Substitutions in a minibinder against a bacterial four-helix bundle protein

The binder covers a largely helical surface of a bacterial four-helix bundle protein, where leucine, phenylalanine, methionine and valine side chains lie among charged residues and adjoining loops. All structures and effects described here come from computation, and none has been measured experimentally.

Target sequence: MLEVVEDRKALSFEDLEVWQKSFAASIVVHKQSLLFPKMEQYALADQIRRASKSICANIAEGFVKQRMSRAEFKRFLSMALGSANEMLVWLKYCLELKYIDDDLCQSLASEYSSICKMLNVLHTKA

Starting binder sequence: MSEKAREVERLLASVRPGDKEGRDAALFVAWALMAEAEHDGDEALARLLERLSDEVDDRQPWNQ

Computed backbone of the complex, before any changes:
């Protein structure tokens, strides 16, 4: 077999679809939440911003440490999965209170459902 | 996707005996890409990645 010497680009969390989807969704959530009523800026809007970004942070934590044990890896995946499930609940409130329309709610719920499925597969395998 | 599978294969093949941290890091990436492939409906790639990861995963009796 030919041995090729090349600059190898290491795979990072930024290369993972589950992280990319989480990050893109969190940006949409952040921008939309700024349009919520002022009182919600200290309540529901703050909650969904924190939950959506927590997914990204916990996925990243699971992949940045070279010495991370499988138990620690699963723990970060659990926290990310919990936050993704929270987003599904918060989106129902956002829709019911008319802070987002049906199309946006369905789009975001679909994204967080996909994120949940990918995180669950990963958590189960680890 | 084919290129990422080749990178994972090379990454798993480069894990040296006794390097548990290197193995685990490679497994985490392989499992993440397997989950992605399943979600995308690419079952052939998902099964390939699962098979590659199983060959190096210490918890499988035949890998000890």
């Amino acid at each position: 077999m030919l041995e090729v010497v090349e600059d190898r680009k290491a795979l990072s969390f930024e290369d993972l679809e589950v992280w990319q989807k989480s990050f893109a969704a969190s940006i949409v959530v952040h921008k939309q939440s700024l349009l919520f009523p002022k009182m919600e800026q200290y309540a529901l809007a703050d909650q969904i911003r924190r939950a959506s970004k927590s997914i990204c942070a916990n996925i990243a934590e699971g992949f940045v440490k070279q010495r991370m044990s499988r138990a620690e890896f699963k723990r970060f995946l659990s926290m990310a999965l919990g936050s993704a499930n929270e987003m599904l609940v918060w989106l129902k409130y956002c829709l019911e209170l008319k802070y987002i329309d049906d199309d946006l709610c369905q789009s975001l719920a679909s994204e967080y459902s996909s994120i949940c499925k990918m995180l669950n597969v990963l958590h189960t395998k680890a | 996707m084919s290129e990422k599978a080749r990178e994972v294969e090379r990454l798993l093949a480069s894990v040296r005996p006794g390097d548990k941290e290197g193995r685990d890091a490679a497994l985490f990436v392989a499992w993440a890409l397997m989950a992605e492939a399943e979600h995308d409906g690419d079952e052939a790639l998902a099964r390939l990645l699962e098979r590659l990861s199983d060959e190096v995963d210490d918890r499988q009796p035949w890998n000890q």

The starting design has 64 residues and lays its second helix across this surface. Its first helix reaches target Asp15, while its third helix and the following loop approach target Arg70 and Lys125. Each candidate is built on and compared with the template, the best design up to that point. Substitutions always refer to the binder.

(1) If L33A and R59Q are applied to the binder, binding is predicted to go down. Leu33, in the second helix, only grazes target Leu11 and Leu16. Loop residue Arg59 hydrogen-bonds to the backbone of target Lys125 and Ala126 and lies against the similarly charged Arg70. The candidate has no reliable pose, and the two effects cannot be separated.

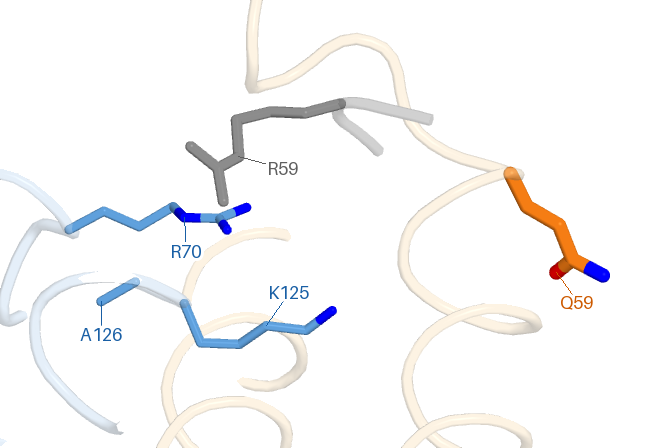
R59Q near target Arg70, Lys125 and Ala126, with the old side chain gray, the new one orange and target residues blue. These views use one predicted model apiece and draw its polar contacts as dashes; the discussion ignores those that don't recur across predictions.

(2) For the W31S/A32V variant, we expect binding to be much weaker than the template's. In the second helix, Trp31 rests on target Arg70, Lys125 and Ala126, and Ala32 fits against target Leu16, Phe63 and Leu122. No dependable pose emerges. Losing the indole surface, crowding the alanine site with a branched side chain, or both could be responsible.

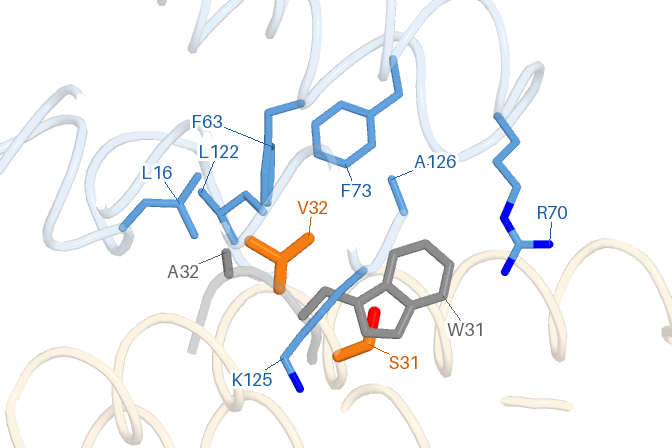
W31S and A32V with target Leu16, Phe63, Arg70, Leu122 and Lys125.

(3) F28E and V29T, applied together, yield a much looser binder in the prediction. Second-helix Phe28 lies against target Phe63, Arg70 and Phe73, and Val29 against target Leu11. The candidate cannot be placed with confidence. Both substitutions bring polar groups to mostly hydrophobic partners, which probably repay little of the cost of shedding water.

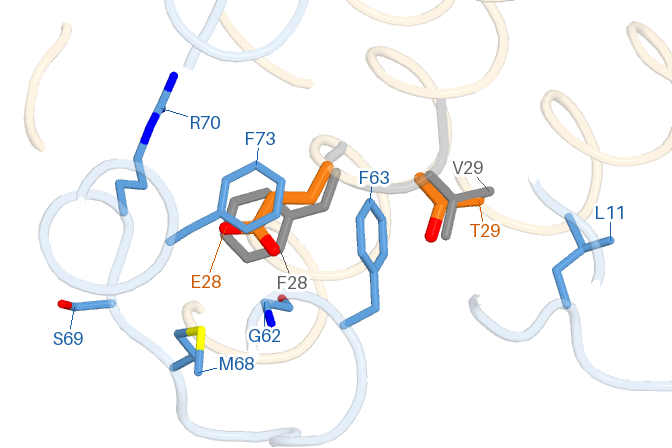
F28E and V29T with target Leu11, Phe63, Arg70 and Phe73.

(4) Carrying F28H and A35E, the binder forms a modelled interaction far weaker than the template's. Histidine makes the ring at position 28 smaller and more polar. Glutamate introduces charge where second-helix Ala35 meets the nonpolar target Met118 and Val121. Either could be harmful, and the new pose is too uncertain to interpret.

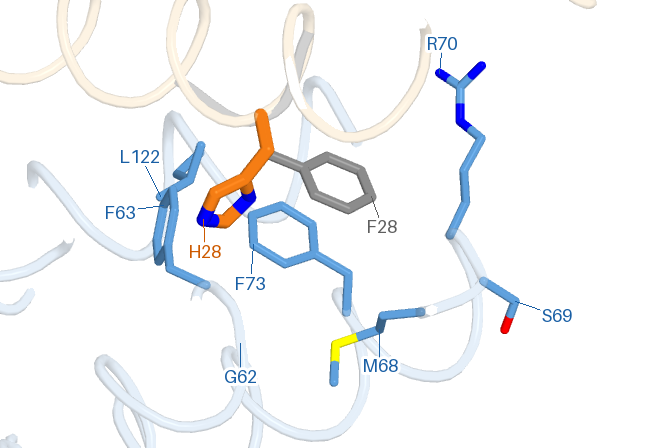
F28H with target Phe63, Arg70, Phe73 and Leu122.

(5) In the S53A/R59E mutant, predicted target binding is greatly enhanced. Third-helix Ser53 only brushes target Lys125, and Arg59 holds a positive charge near target Arg70. Neither replacement makes a persistent target contact here, so new contacts do not explain the gain. Relief of repulsion is plausible, as is alanine's preference for helices, but neither is isolated. This candidate becomes the template.

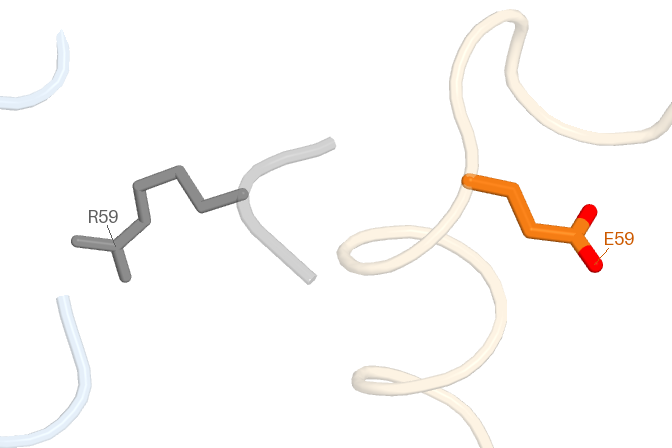
R59E, with no target residue near enough to be drawn.

(6) If A25N and D57Q are introduced, binding is expected to weaken sharply. Second-helix Ala25 has no consistent target contact, whereas loop residue Asp57 forms a salt bridge with target Arg70. Glutamine lacks the charge for that bridge, and asparagine suits helices poorly. Without a trustworthy pose, both explanations remain tentative.

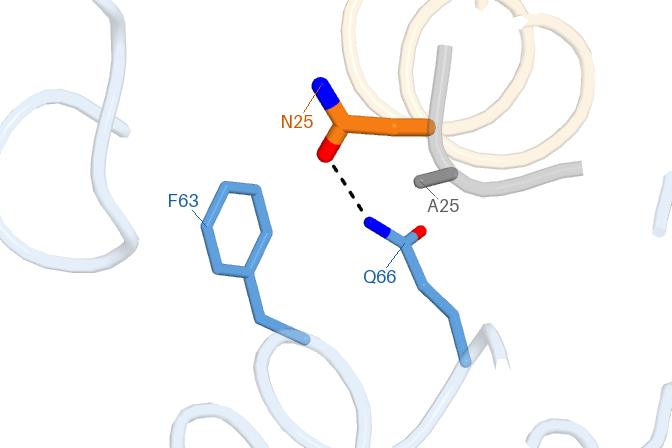
A25N with target Phe63 and Gln66.

(7) If V29L is applied, predicted binding goes up substantially. Valine and leucine both contact target Leu11 and Phe63, but the longer leucine probably fills the space between them better and is more at home in a helix. Binder Lys4 also gains packing against target Leu11 and Asp15, although binder Arg10 now approaches the positive target Arg8. V29L joins S53A and R59E in the template.

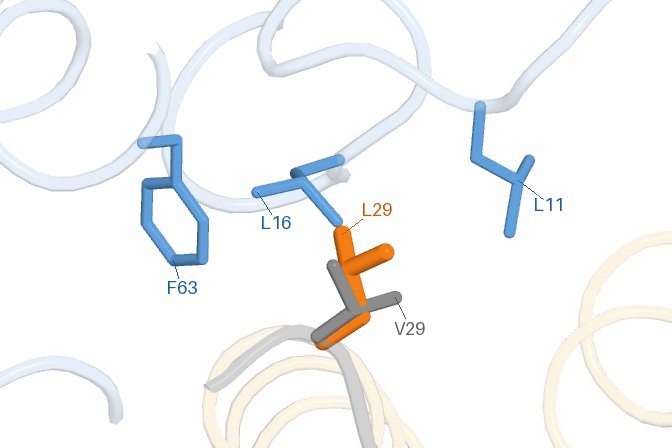
V29L with target Leu11, Leu16 and Phe63.

(8) For the E59P variant, we expect binding far weaker than the template's. In the current template, Glu59 lies against target Arg70 and forms a salt bridge with it. Proline keeps no lasting target contact. Besides removing the charge, it restricts the backbone and may distort the loop.

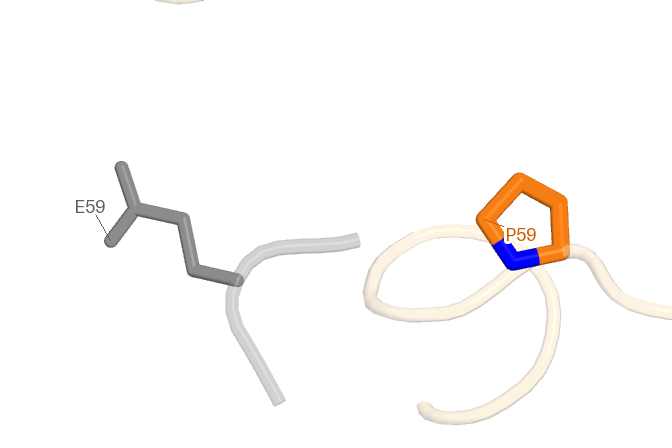
E59P, with no target residue within drawing range.

(9) Q60P yields a binder predicted to be about equivalent to the template. Neither residue at this loop position engages the target consistently, which may explain the tolerance. The salt bridge between binder Glu59 and target Arg70 disappears without evident cost, suggesting that this pairing is not essential. The template is retained.

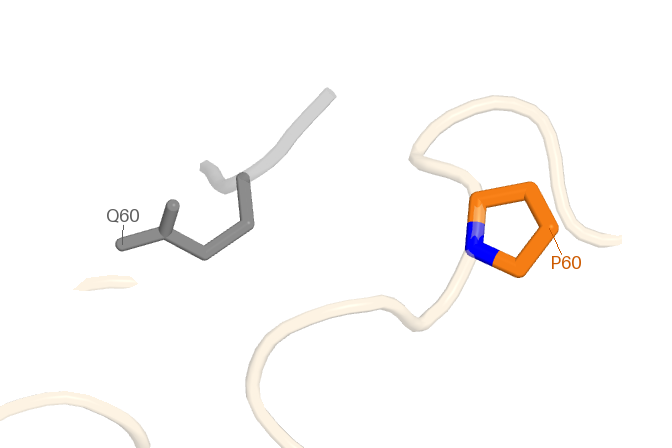
Q60P, with no target residue close enough to appear.

(10) Carrying L27I and L29M, the binder forms a computed interaction weaker than the template's. Second-helix position 27 just skims target Arg70 with either residue. Met29 keeps target Leu11 and Phe63 and also reaches Ser12 and Leu16, but binder Lys4 loses its packing and binder Glu7 its salt bridge to target Arg8. Wider reach need not mean better fit, although the branched Ile27 may also strain the helix.

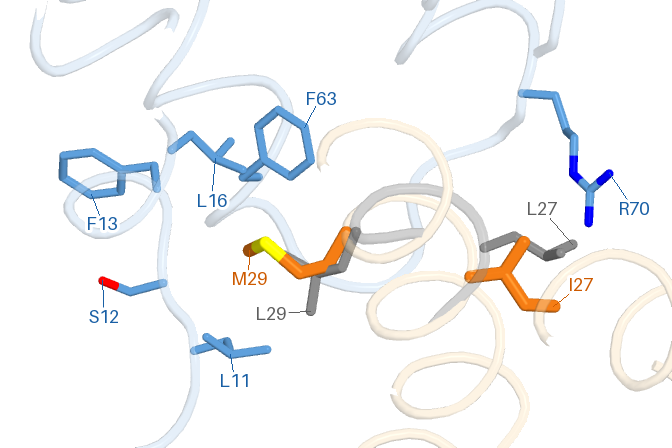
L27I and L29M with target Leu11, Ser12, Leu16, Phe63 and Arg70.

(11) In the K4M/A32I mutant, predicted binding is greatly diminished. First-helix Met4 retains packing on target Leu11 and Asp15 but loses lysine's hydrogen bond to the Asp15 backbone. Ile32 keeps target Leu16 and Leu122 while exchanging Phe63 for Phe73, and binder Phe28 also loses target Phe63. The extra bulk may displace the helix, though K4M could share responsibility.

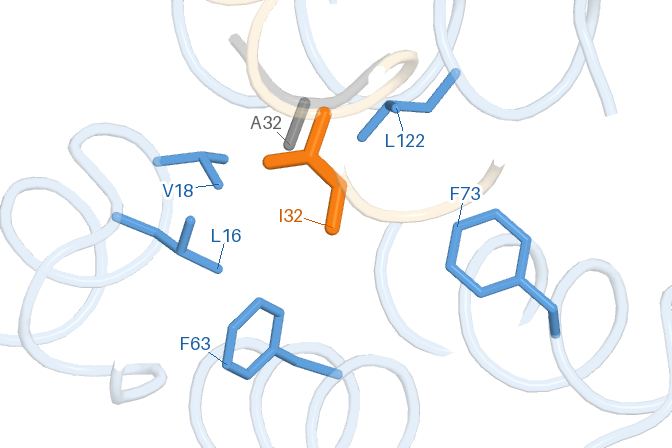
A32I with target Leu16, Val18, Phe63, Phe73 and Leu122.

(12) If K4R and L29R are introduced, modelled binding weakens markedly. Arginine at position 4 maintains none of lysine's contacts with target Leu11 and Asp15, despite sharing its charge. Arg29 still touches target Leu11 but leaves Phe63. A charged group probably suits this hydrophobic site poorly, but the losses at both positions could contribute.

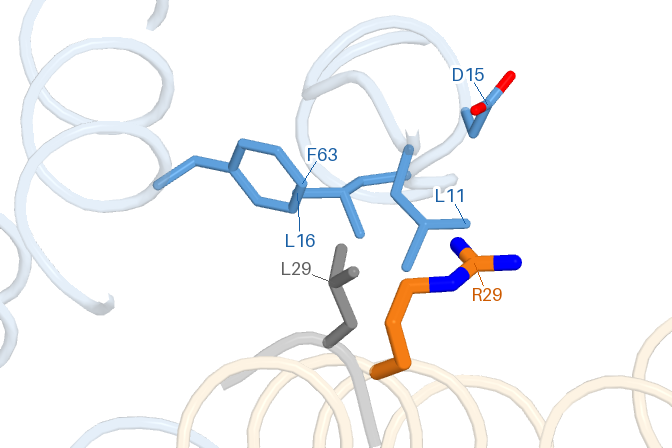
L29R with target Leu11, Asp15, Leu16 and Phe63.

(13) If E59K is applied, binding is expected to go down. Lysine still lies against target Arg70 and adds a hydrogen bond to the target Ala126 backbone, but it replaces a salt bridge with like charges. Binder Asp24 also loses its bridge to target Arg70. The arrangement resembles that of the original Arg59 and suggests that this region prefers acidic partners.

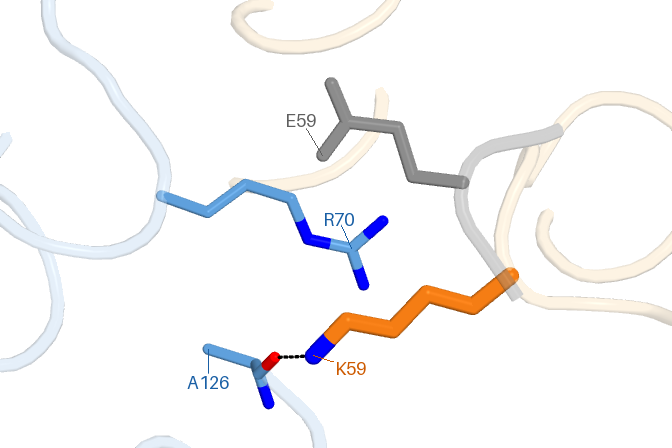
E59K with target Arg70 and Ala126.

(14) For the E21D/A35V variant, we expect much weaker binding than the template's. Second-helix Glu21 rests against target Arg67, which the shorter aspartate may struggle to reach. Valine adds branching where Ala35 sits close to target Met118 and Val121. No credible pose is available to distinguish these possibilities.

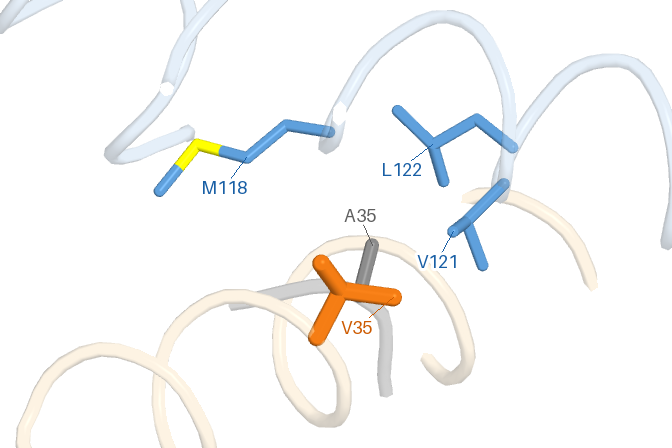
A35V with target Met118, Val121 and Leu122.

(15) A35D and E38P together yield a far looser binder in the model, with no well-defined pose. Aspartate would place a charge against target Met118 and Val121. Glu38 makes only glancing contact with target Val121, but proline cannot donate a backbone hydrogen bond and may disrupt the second helix.

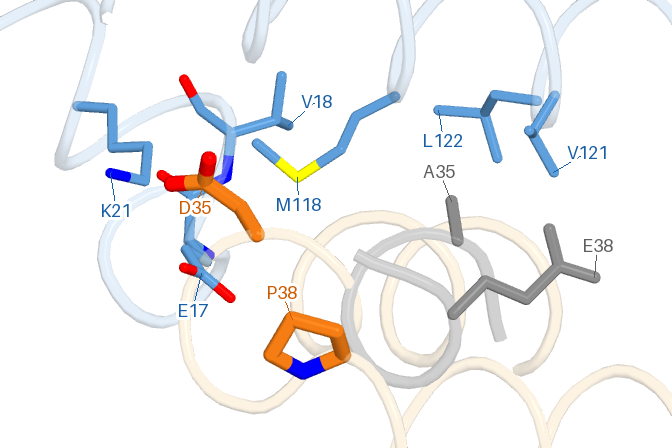
A35D and E38P with target Glu17, Lys21, Met118 and Val121.

(16) Carrying F28M and A35V, the binder forms a predicted interaction much weaker than the template's. Met28 keeps target Phe63 and Phe73 but loses Arg70. Val35 adds target Leu122 to Met118 and Val121, while binder Ala32 loses that same leucine. Valine may prop the helix away, and methionine lacks a flat ring, so staying hydrophobic appears insufficient for this pair.

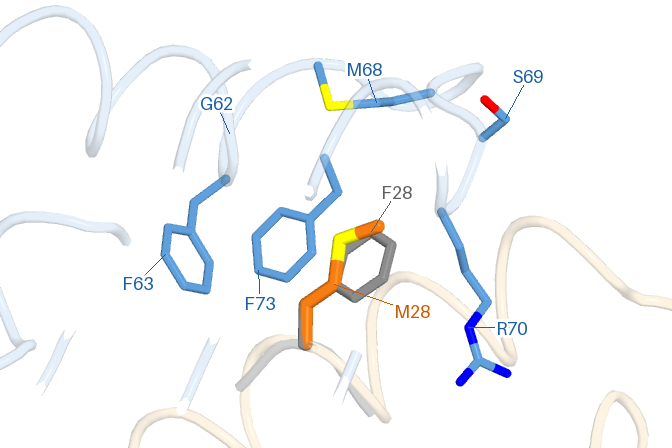
F28M with target Phe63, Arg70 and Phe73.

(17) In the F28H mutant, computed binding is severely diminished. The contacts of Phe28 with target Phe63, Arg70 and Phe73 give way to an unreliable pose. Because this substitution stands alone, the loss can be assigned to position 28. The site probably needs a larger, less polar ring than imidazole.

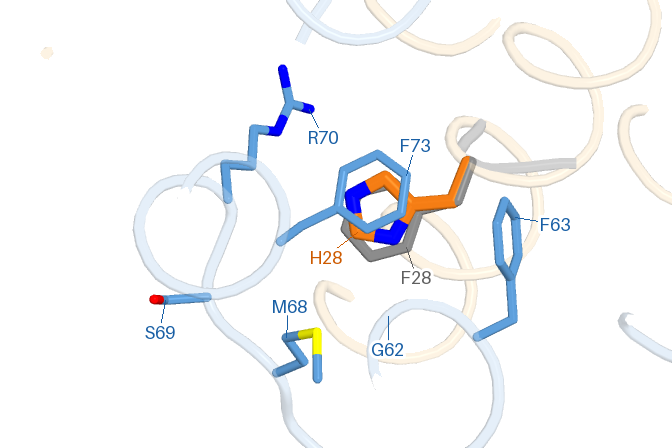
F28H with target Gly62, Phe63, Arg70 and Phe73.

(18) If R10Y is introduced, predicted binding stays about the same. First-helix Arg10 lies near target Arg8, and tyrosine removes this pairing of like charges without making a stable contact of its own. The repulsion is probably minor at this peripheral site. The template is unchanged.

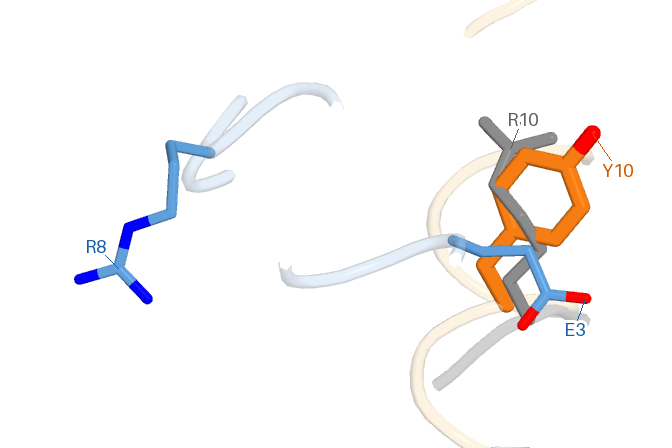
R10Y with target Glu3 and Arg8.

(19) If E59A is applied, modelled binding goes down. Alanine gives up both the packing and the salt bridge with target Arg70, and binder Glu7 loses its bridge to target Arg8. An acid thus appears preferable to a small neutral residue here. The drop is smaller than with proline, consistent with an additional backbone penalty in candidate 8.

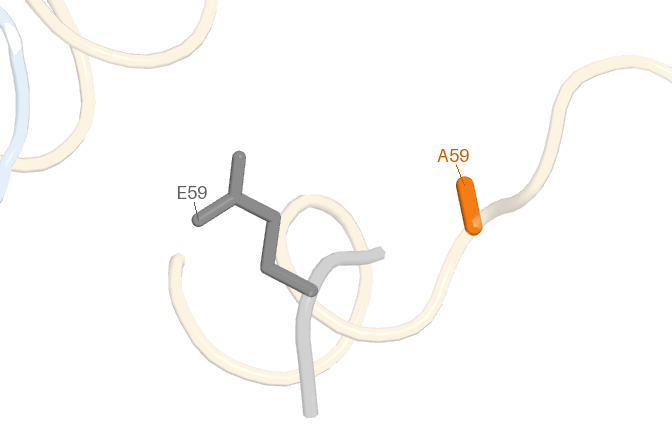
E59A, with no target residue near enough to be shown.

The best design overall is candidate 7, which carries V29L, S53A and R59E. Its interface is modelled with confidence, and it is predicted to bind far better than the starting design.

Final binder sequence: MSEKAREVERLLASVRPGDKEGRDAALFLAWALMAEAEHDGDEALARLLERLADEVDDEQPWNQ

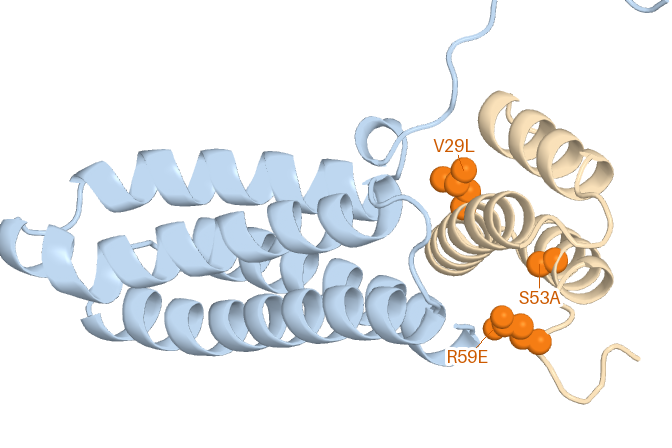
The final complex, with the target pale blue, the binder pale orange and side chains that differ from the start as orange spheres.

The predictions favor a closely fitted hydrophobic face on the binder's second helix. The clearest preferences are for phenylalanine at position 28, against target Phe63, Arg70 and Phe73, and for leucine over valine at 29, against target Leu11 and Phe63. Small alanines appear best at 32 and 35, facing target Leu16, Met118, Val121 and Leu122, although their replacements all come paired with other substitutions. Binder Trp31, beside target Lys125 and Ala126, and binder Lys4, at target Asp15, are supported by similarly indirect evidence.

Around this face, the predictions favor acidic residues toward the target's positive charges. Binder Asp24, Asp57 and Glu59 pair with target Arg70, and binder Glu50 and Asp54 with target Lys125, though only position 59 is varied alone. Binder positions 10 and 60 tolerate the substitutions tried. The changes to avoid are polar or charged side chains in the hydrophobic face, extra bulk at 32 and 35, a positive charge at 59, and proline at 59 or, probably, within the second helix.